A binder for this site has to grip a surface made mostly of loops, where aromatic rings, prolines and glycines lie among acidic side chains and exposed backbone. It must cover the greasy patches while leaving the polar groups with partners. The target is a DUF899 family protein from Phycisphaerales, and the binder is a helical minibinder of 67 residues.

Target sequence: MTTAQCTTMSDEVVALEKQIGELKQKLSEARRRAPAQPIKNYTLKTLGGRDIELADLFAGKRDLVLIHNMGKGCVYCTLWADGFIGFAQHLKDRAGFVLVTPDEPATAAQFARDRGWNYPIASSHGTSFKRDMGFEPKPGETWPGVQAFRKDDDGTIRCVGKAHFGPGDDFCAIWHLFDLLEGGAGDWQPKYTYKQQGGCGCGGCGCH

Starting binder: MTLKEKIEIIRKLIEEFEKQGDEEAVKLFRNAYNFAQSMIEYGVGSDEYAELFAKLQLKEIEKYKKQ

The predicted pose of the binder on its target:
């Protein structure tokens, strides 16, 4: 009965994992070869409504990782943002880190408190920042993703990398965890809140 | 229905909500539209999840309209 143990991996899975690893290395190299773009020192808002400059978000580091969030109206963006809670202390050891929302500062402040987001957040509301970065192709139509910036010794800020978000990407691990399940993710999608396990069977918010 | 066709339906439904003055619905479903457009433009994530996303958003809109 030794066959009851789970000790082997499919040859096809192993081969595909190797190919993915090779492509991810090539992608990383291509991103680093892409020309860095100097940008201006944009003024954003803190969640208290005060002006803050992009340069200050580096928090004494030379590099900044910036999340383009679509605001509280996007439950998928909220899923990605919730995930960064666990990485916050690791991220800020290497780089500045900030999530930028199009929501007004007061709205974003309340939402961040409700979610328990433990990292810096700024508002781009009323600015051209997301549009100029390629994350708002039309007014009010924001797109989610991430950018990396480098601040040079002379104070110049350069955009040195960017990627867009989507379900199944490398920036939200939950999709890859679900892909290991026999039925995959099924019809699952993120929610802002989850009912108690075994609640009334119809759930509080949608039960009639 | 293709992903692009589903997204176009979502866009038209948002326009209908705008005409009705339903600001909550517009805000909710505009985010879905925007995310889907980004997925198409950059091809990030998986095609299977993009199709699932669009399908589930249309179901949400149908539920919203029936309330």
């Amino acid at each position: 009965m030794t066959t009851a143990q789970c000790t082997t991996m499919s040859d096809e899975v192993v081969a595909l994992e190797k190919q993915i690893g090779e492509l991810k290395q090539k992608l990383s190299e291509a991103r680093r070869r892409a020309p860095a773009q100097p940008i201006k020192n944009y003024t954003l808002k803190t969640l208290g409504g005060r002006d803050i400059e992009l340069a200050d978000l580096f928090a004494g580091k030379r590099d900044l990782v910036l999340i383009h969030n679509m605001g509280k109206g996007c439950v998928y963006c909220t899923l990605w943002a919730d995930g960064f809670i666990g990485f916050a202390q690791h991220l800020k050891d290497r780089a500045g880190f900030v999530l930028v929302t199009p929501d007004e500062p007061a709205t974003a402040a309340q939402f961040a408190r409700d979610r328990g987001w433990n990292y810096p957040i700024a508002s781009s509301h009323g600015t051209s920042f997301k549009r100029d970065m390629g994350f708002e192709p039309k007014p009010g139509e924001t797109w989610p993703g991430v950018q990396a910036f480098r601040k040079d010794d002379d104070g110049t800020i350069r955009c040195v990398g960017k990627a867009h978000f989507g379900p199944g990407d490398d920036f939200c691990a939950i999709w890859h965890l679900f892909d290991l399940l026999e039925g995959g993710a099924g019809d699952w999608q993120p929610k802002y809140t989850y009912k108690q396990q075994g609640g009334c069977g119809c759930g509080g918010c949608g039960c009639h | 229905m293709t992903l692009k066709e589903k997204i176009e339906i979502i866009r038209k439904l948002i326009e209908e909500f705008e005409k009705q003055g339903d600001e909550e619905a517009v805000k909710l479903f505009r985010n879905a539209y925007n995310f889907a457009q980004s997925m198409i433009e950059y091809g990030v994530g998986s095609d299977e999840y993009a199709e699932l996303f669009a399908k589930l958003q249309l179901k949400e809109i149908e539920k919203y309209k029936k309330q």

All structures and all shifts in binding described here come from computation, and no experiment has checked them.

The binder's second helix lies across target residues Met70, Trp143 and Pro167, while its third helix reaches target Tyr76, Trp175, Asp179, Asp187 and Gln189. Each mutant is made from the running best and compared with it, beginning with the starting design.

The first mutant combines N31D and S38W, and predicted affinity falls sharply. In the starting design, binder Asn31 sits against target Met70, Gly73 and Cys74 and hydrogen-bonds to the Gly73 backbone, while binder Ser38 rests on target Trp143. The mutant cannot be placed reliably. Aspartate lacks the amide hydrogen donor and tryptophan needs far more room than serine, so either could be responsible.

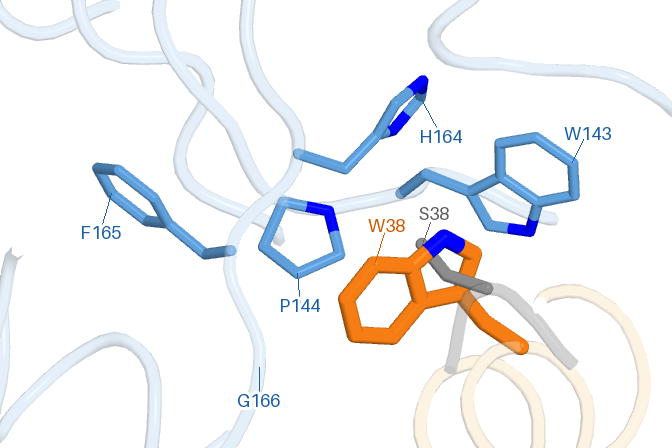
S38W beside target Trp143, Pro144 and His164, with the old side chain gray, the new one orange and target residues blue. Each close-up shows one of several predicted models, with close polar atoms joined by dashes; a bond that most other predictions lack is treated as absent in the text.

Y33N is predicted to diminish binding. Binder Tyr33, in the second helix, only grazes target Glu141, and asparagine makes no lasting contact. Elsewhere, binder Asn34 trades its backbone hydrogen bond to target Trp143 for a bond to the Thr142 backbone, and binder Gln57 loses its bond to target Gln189. The ring may help indirectly by steadying the binder.

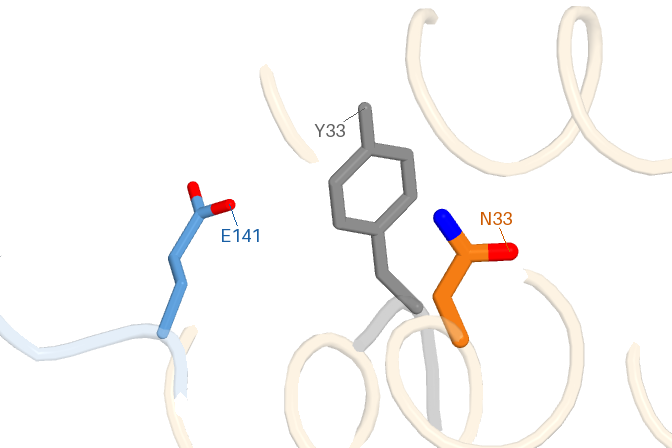
Y33N shown with target Glu141.

Together, K55M and L56P are predicted to be severely damaging. In the third helix, binder Lys55 forms a salt bridge with target Asp187, and binder Leu56 lies against target Asp187 and Gln189. Methionine removes the charge, and proline tends to break a helix. Both are plausible reasons why no dependable binding mode emerges.

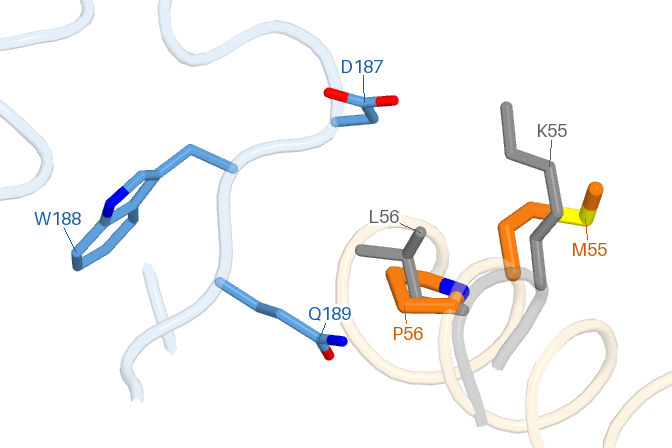
L56P and K55M near target Asp187, Trp188 and Gln189.

The mutant carrying Y42D and K59Y ranks far worse, and its position on the target is uncertain. Binder Tyr42, late in the second helix, covers target Trp143 and His164, whereas binder Lys59 only brushes target Asp187. Replacing a ring with a short acid looks the likelier cause, although the two mutations are not separated.

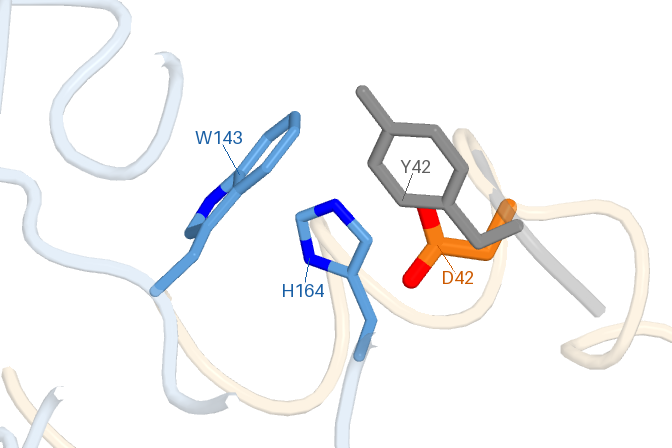
Y42D near target Trp143 and His164, with the mutant overlaid on the earlier design's pose.

With Q57N, predicted affinity falls. Binder Gln57 hydrogen-bonds from the third helix to target Gln189. Asparagine keeps the amide but is one carbon shorter and less comfortable in a helix, so it may fail to reach. The modelled complex is too uncertain to show this.

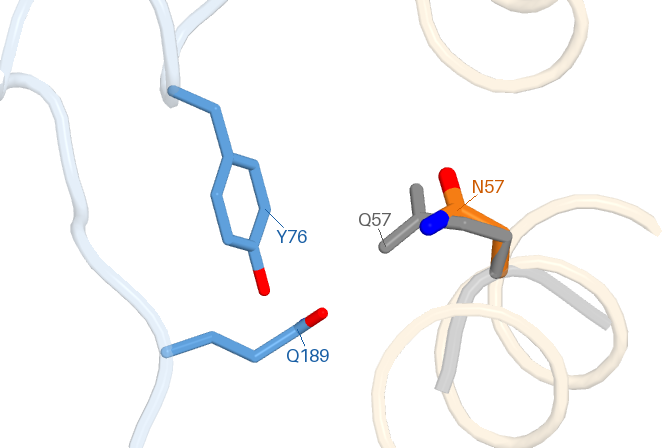
Q57N with target Tyr76 and Gln189.

L52R is predicted to boost binding. Binder Leu52, in the third helix, skims target Gly186 and Asp187, and arginine just as lightly skims Ala185 and Gly186. Further away, binder Asn34 gains hydrogen bonds to target Glu141 and Trp143, and binder Phe35 reaches target Cys74. A positive charge may suit this acidic region, but the local contacts explain little. This mutant becomes the running best.

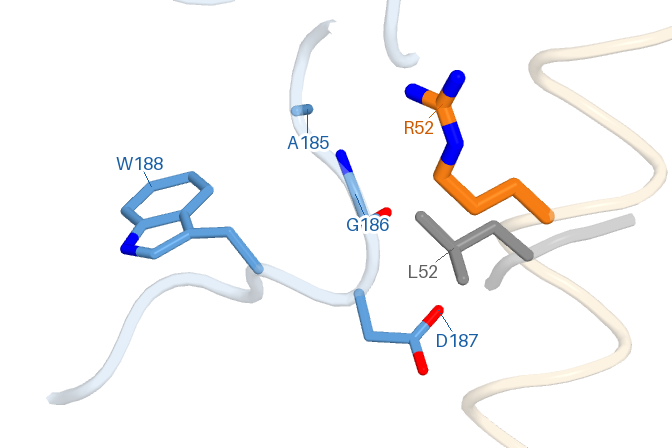
L52R beside the target loop from Ala185 to Trp188.

Pairing Y42E with F53L makes predicted affinity drop steeply. Binder Glu42 still meets target Trp143 and His164, and binder Leu53, in the third helix, still meets target Tyr76, but binder Asn34 loses its hydrogen bonds to target Glu141 and Trp143. Touching the same residues does not guarantee the same fit, and the broad faces of the lost rings probably matter. Both mutants with an acid at position 42 fare badly, though each carries another mutation.

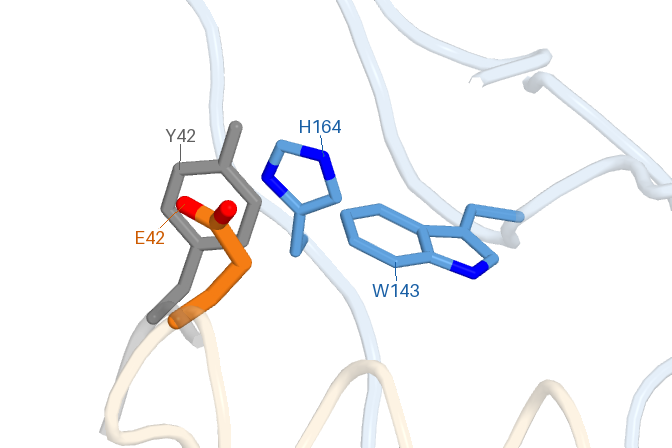
Y42E with target Trp143 and His164.

R52A ranks much worse. Binder Arg52 has only slight contact with target Ala185 and Gly186, and alanine has similarly slight contact with target Gln189. Binder Asn34 loses the hydrogen bonds that appeared with arginine, and binder Asn31 leaves target Met70. Since arginine outranks both leucine and alanine, its charge or reach probably counts for more than its sparse contacts suggest.

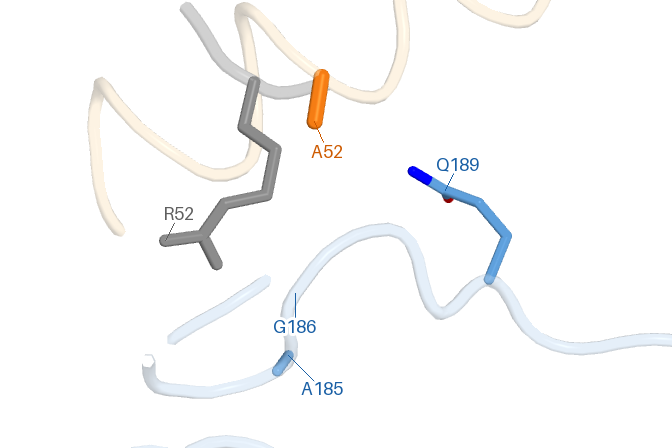
R52A near target Ala185, Gly186 and Gln189.

M39Y is predicted to be damaging. Binder Met39, in the second helix, lies over target Gly166 and Pro167, and tyrosine keeps only Pro167. Binder Ser46 gains a backbone hydrogen bond to that proline, but binder Asn34 loses its bond to target Glu141. A flexible chain may follow this stretch of backbone better than a rigid ring does.

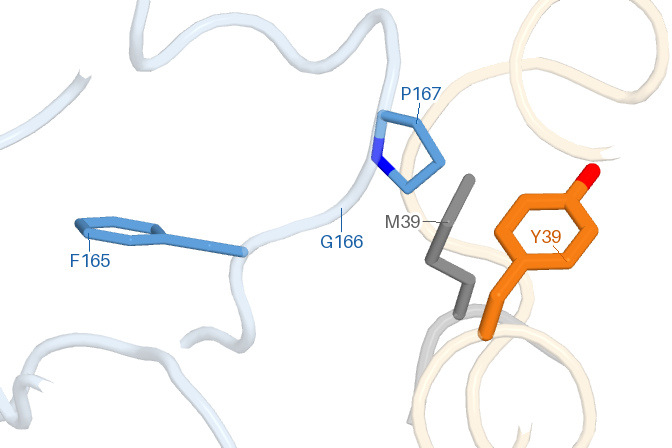
M39Y against target Phe165, Gly166 and Pro167.

Q57M also lowers predicted affinity. Methionine is about as long as binder Gln57 but cannot replace its hydrogen bond to target Gln189, and it finds no stable partner. Binder Asn34 also loses hydrogen bonds. Taken with the asparagine result, this suggests that position 57 needs both length and a polar tip.

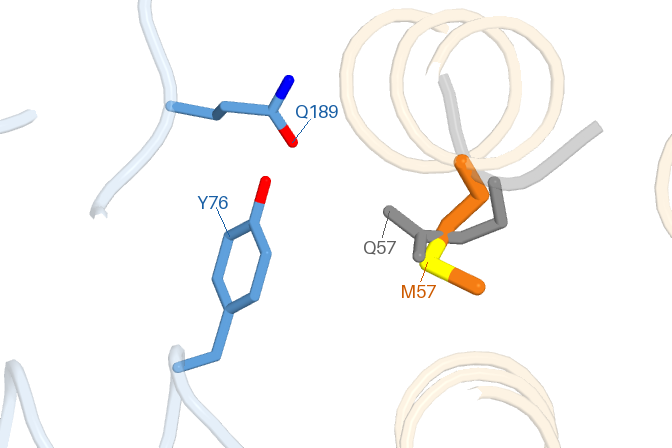
Q57M with target Tyr76 and Gln189.

The combination of V44L and Y49W ranks worse. Binder Val44, in the loop between the second and third helices, touches target His164, Phe165 and Gly166, and leucine gives up Gly166. The hydroxyl-bearing binder Tyr49 hydrogen-bonds to target Asp179 and the Trp175 backbone. Tryptophan stays against target Pro167, Gly168 and Trp175 but makes neither bond, and the salt bridge from binder Lys55 disappears too. The missing hydroxyl is a reasonable suspect, though leucine may share the cost.

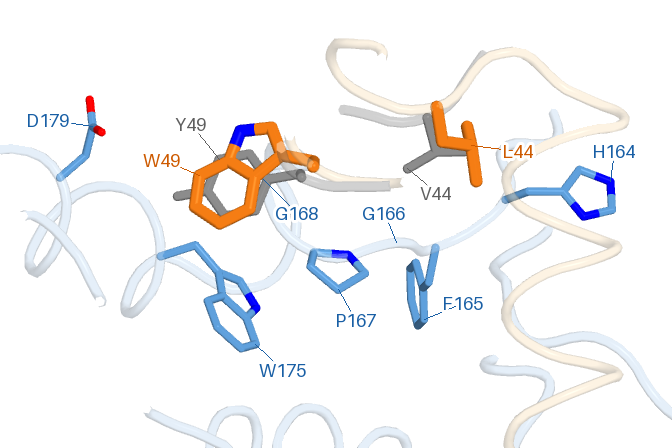
Y49W and V44L with target His164 through Gly168, Trp175 and Asp179.

R30L with E41L is predicted to be advantageous. In the second helix, binder Arg30 gives up a salt bridge to target Glu141, although leucine still lies against that residue. Binder Leu41 rests on target Trp143 as glutamate did. A nonpolar side chain should suit the indole better, and an exposed salt bridge can be worth little, but neither mutation is tested alone. Both pass into the running best.

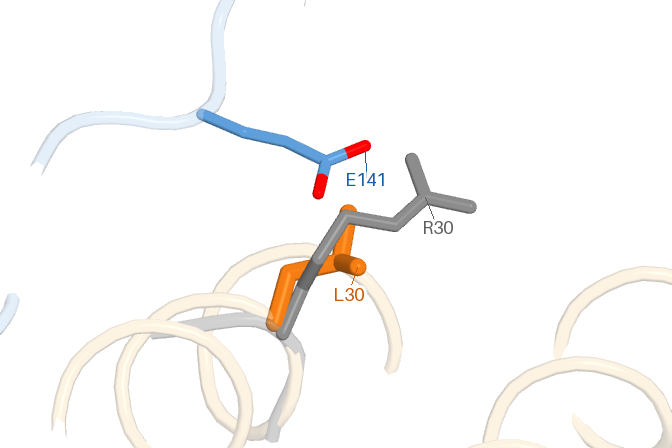
R30L beside target Glu141.

S38A plus M39R is predicted to diminish binding greatly. In the running best, binder Ser38 touches target Trp143 and hydrogen-bonds to His164, whereas alanine only grazes target Phe165 and Gly166. Arginine at binder position 39 loses methionine's hold on target Gly166 and Pro167, and binder Asn31 and Asn34 lose hydrogen bonds as well. The lost hydroxyl, the charge brought to a nonpolar patch, or both may be responsible.

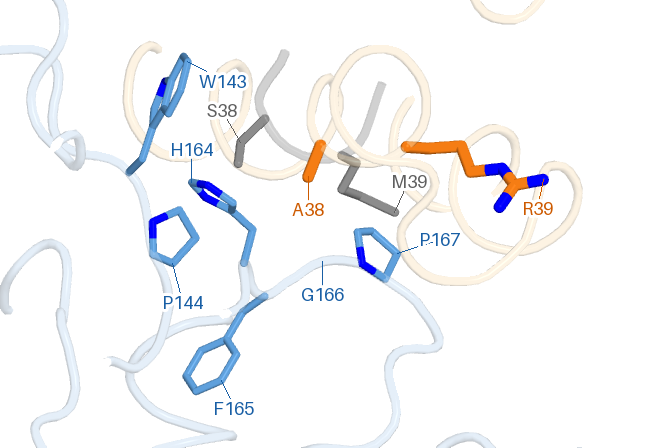
S38A and M39R with target Trp143, Pro144 and His164 through Pro167.

N34A together with F35M is predicted to be tolerated, ranking about level with the running best. Binder Ala34 keeps only the backbone hydrogen bond to target Trp143, losing the side-chain bonds to Glu141 and Trp143. Binder Phe35 spreads over a patch that includes target Met70, Cys74 and Tyr76, while methionine touches just Trp80, Pro144 and Pro167. Binder Phe53 now also reaches target Pro167. Either the lost contacts contribute little or the mutations offset each other, and neither is carried forward from this mutant.

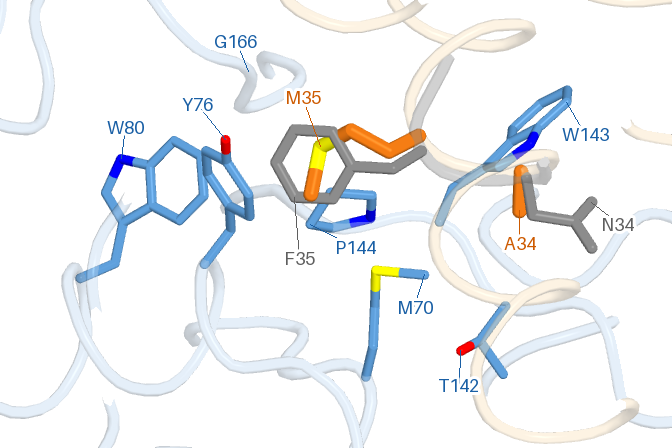
F35M and N34A with target residues including Met70, Tyr76, Trp80, Trp143 and Pro144.

When F35M is paired with K55R, predicted affinity rises. Binder Met35 settles on target Pro144 and Pro167, binder Phe53 again reaches that second proline, and binder Arg55 preserves the salt bridge to target Asp187. Methionine may leave room for the neighboring ring, and arginine may engage the carboxylate more fully than lysine. Keeping binder Asn34 could also explain the edge over the previous mutant, so the credit cannot be assigned. Both mutations enter the running best.

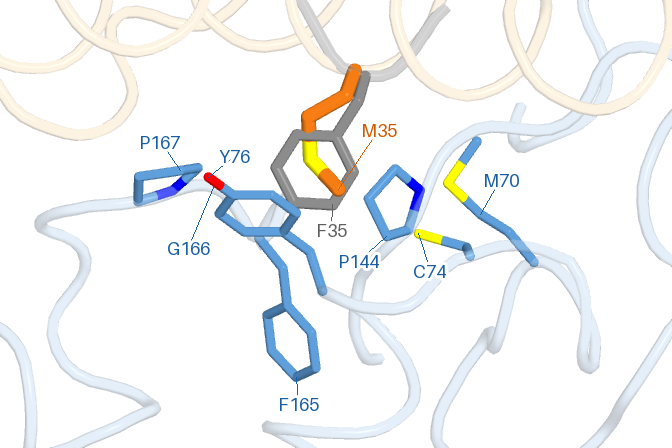
F35M with target Met70, Cys74, Tyr76, Pro144 and Phe165 through Pro167.

The best design overall carries R30L, F35M, E41L, L52R and K55R. It ranks far better than the start in predicted binding, and its interface is modelled with confidence.

Final binder: MTLKEKIEIIRKLIEEFEKQGDEEAVKLFLNAYNMAQSMILYGVGSDEYAERFARLQLKEIEKYKKQ

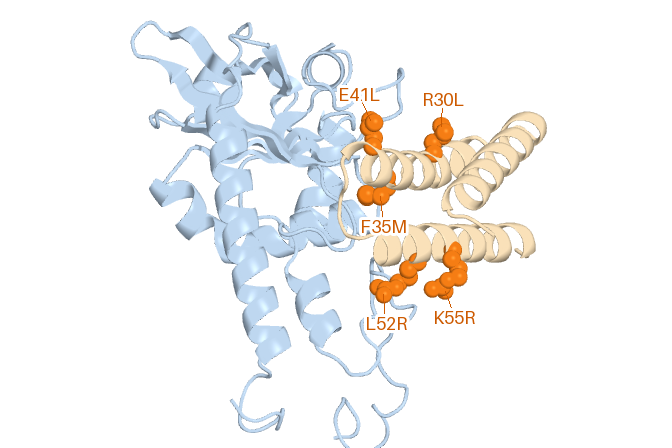
The final complex, with the target pale blue, the binder pale orange and the mutated side chains as orange spheres.

For this target, the predictions favor nonpolar cover over the rings and prolines. Binder Leu41 and Tyr42 lie on target Trp143, Met35 and Met39 on Pro167, Val44 along His164 to Gly166, and Phe53 on Tyr76. Around these they favor keeping well-fitted polar groups: binder Asn31 for the target Gly73 backbone, Ser38 for His164, Tyr49 for Asp179 and Gln57 for Gln189. Positive charge suits the target loop at Gly186 and Asp187, where binder Arg52 bonds to the backbone in the final model and Arg55 and Lys59 form salt bridges. The preferences at binder positions 52 and 57 are best supported, since most others rest on paired mutations.

The predictions argue against shrinking binder Tyr33 to asparagine or Arg52 to alanine, putting tyrosine at 39, and shortening Gln57 or removing its amide. With less certainty, they also disfavor acids at 31 and 42, bulk at 38, charge at 39, tryptophan at 49 and proline in the third helix.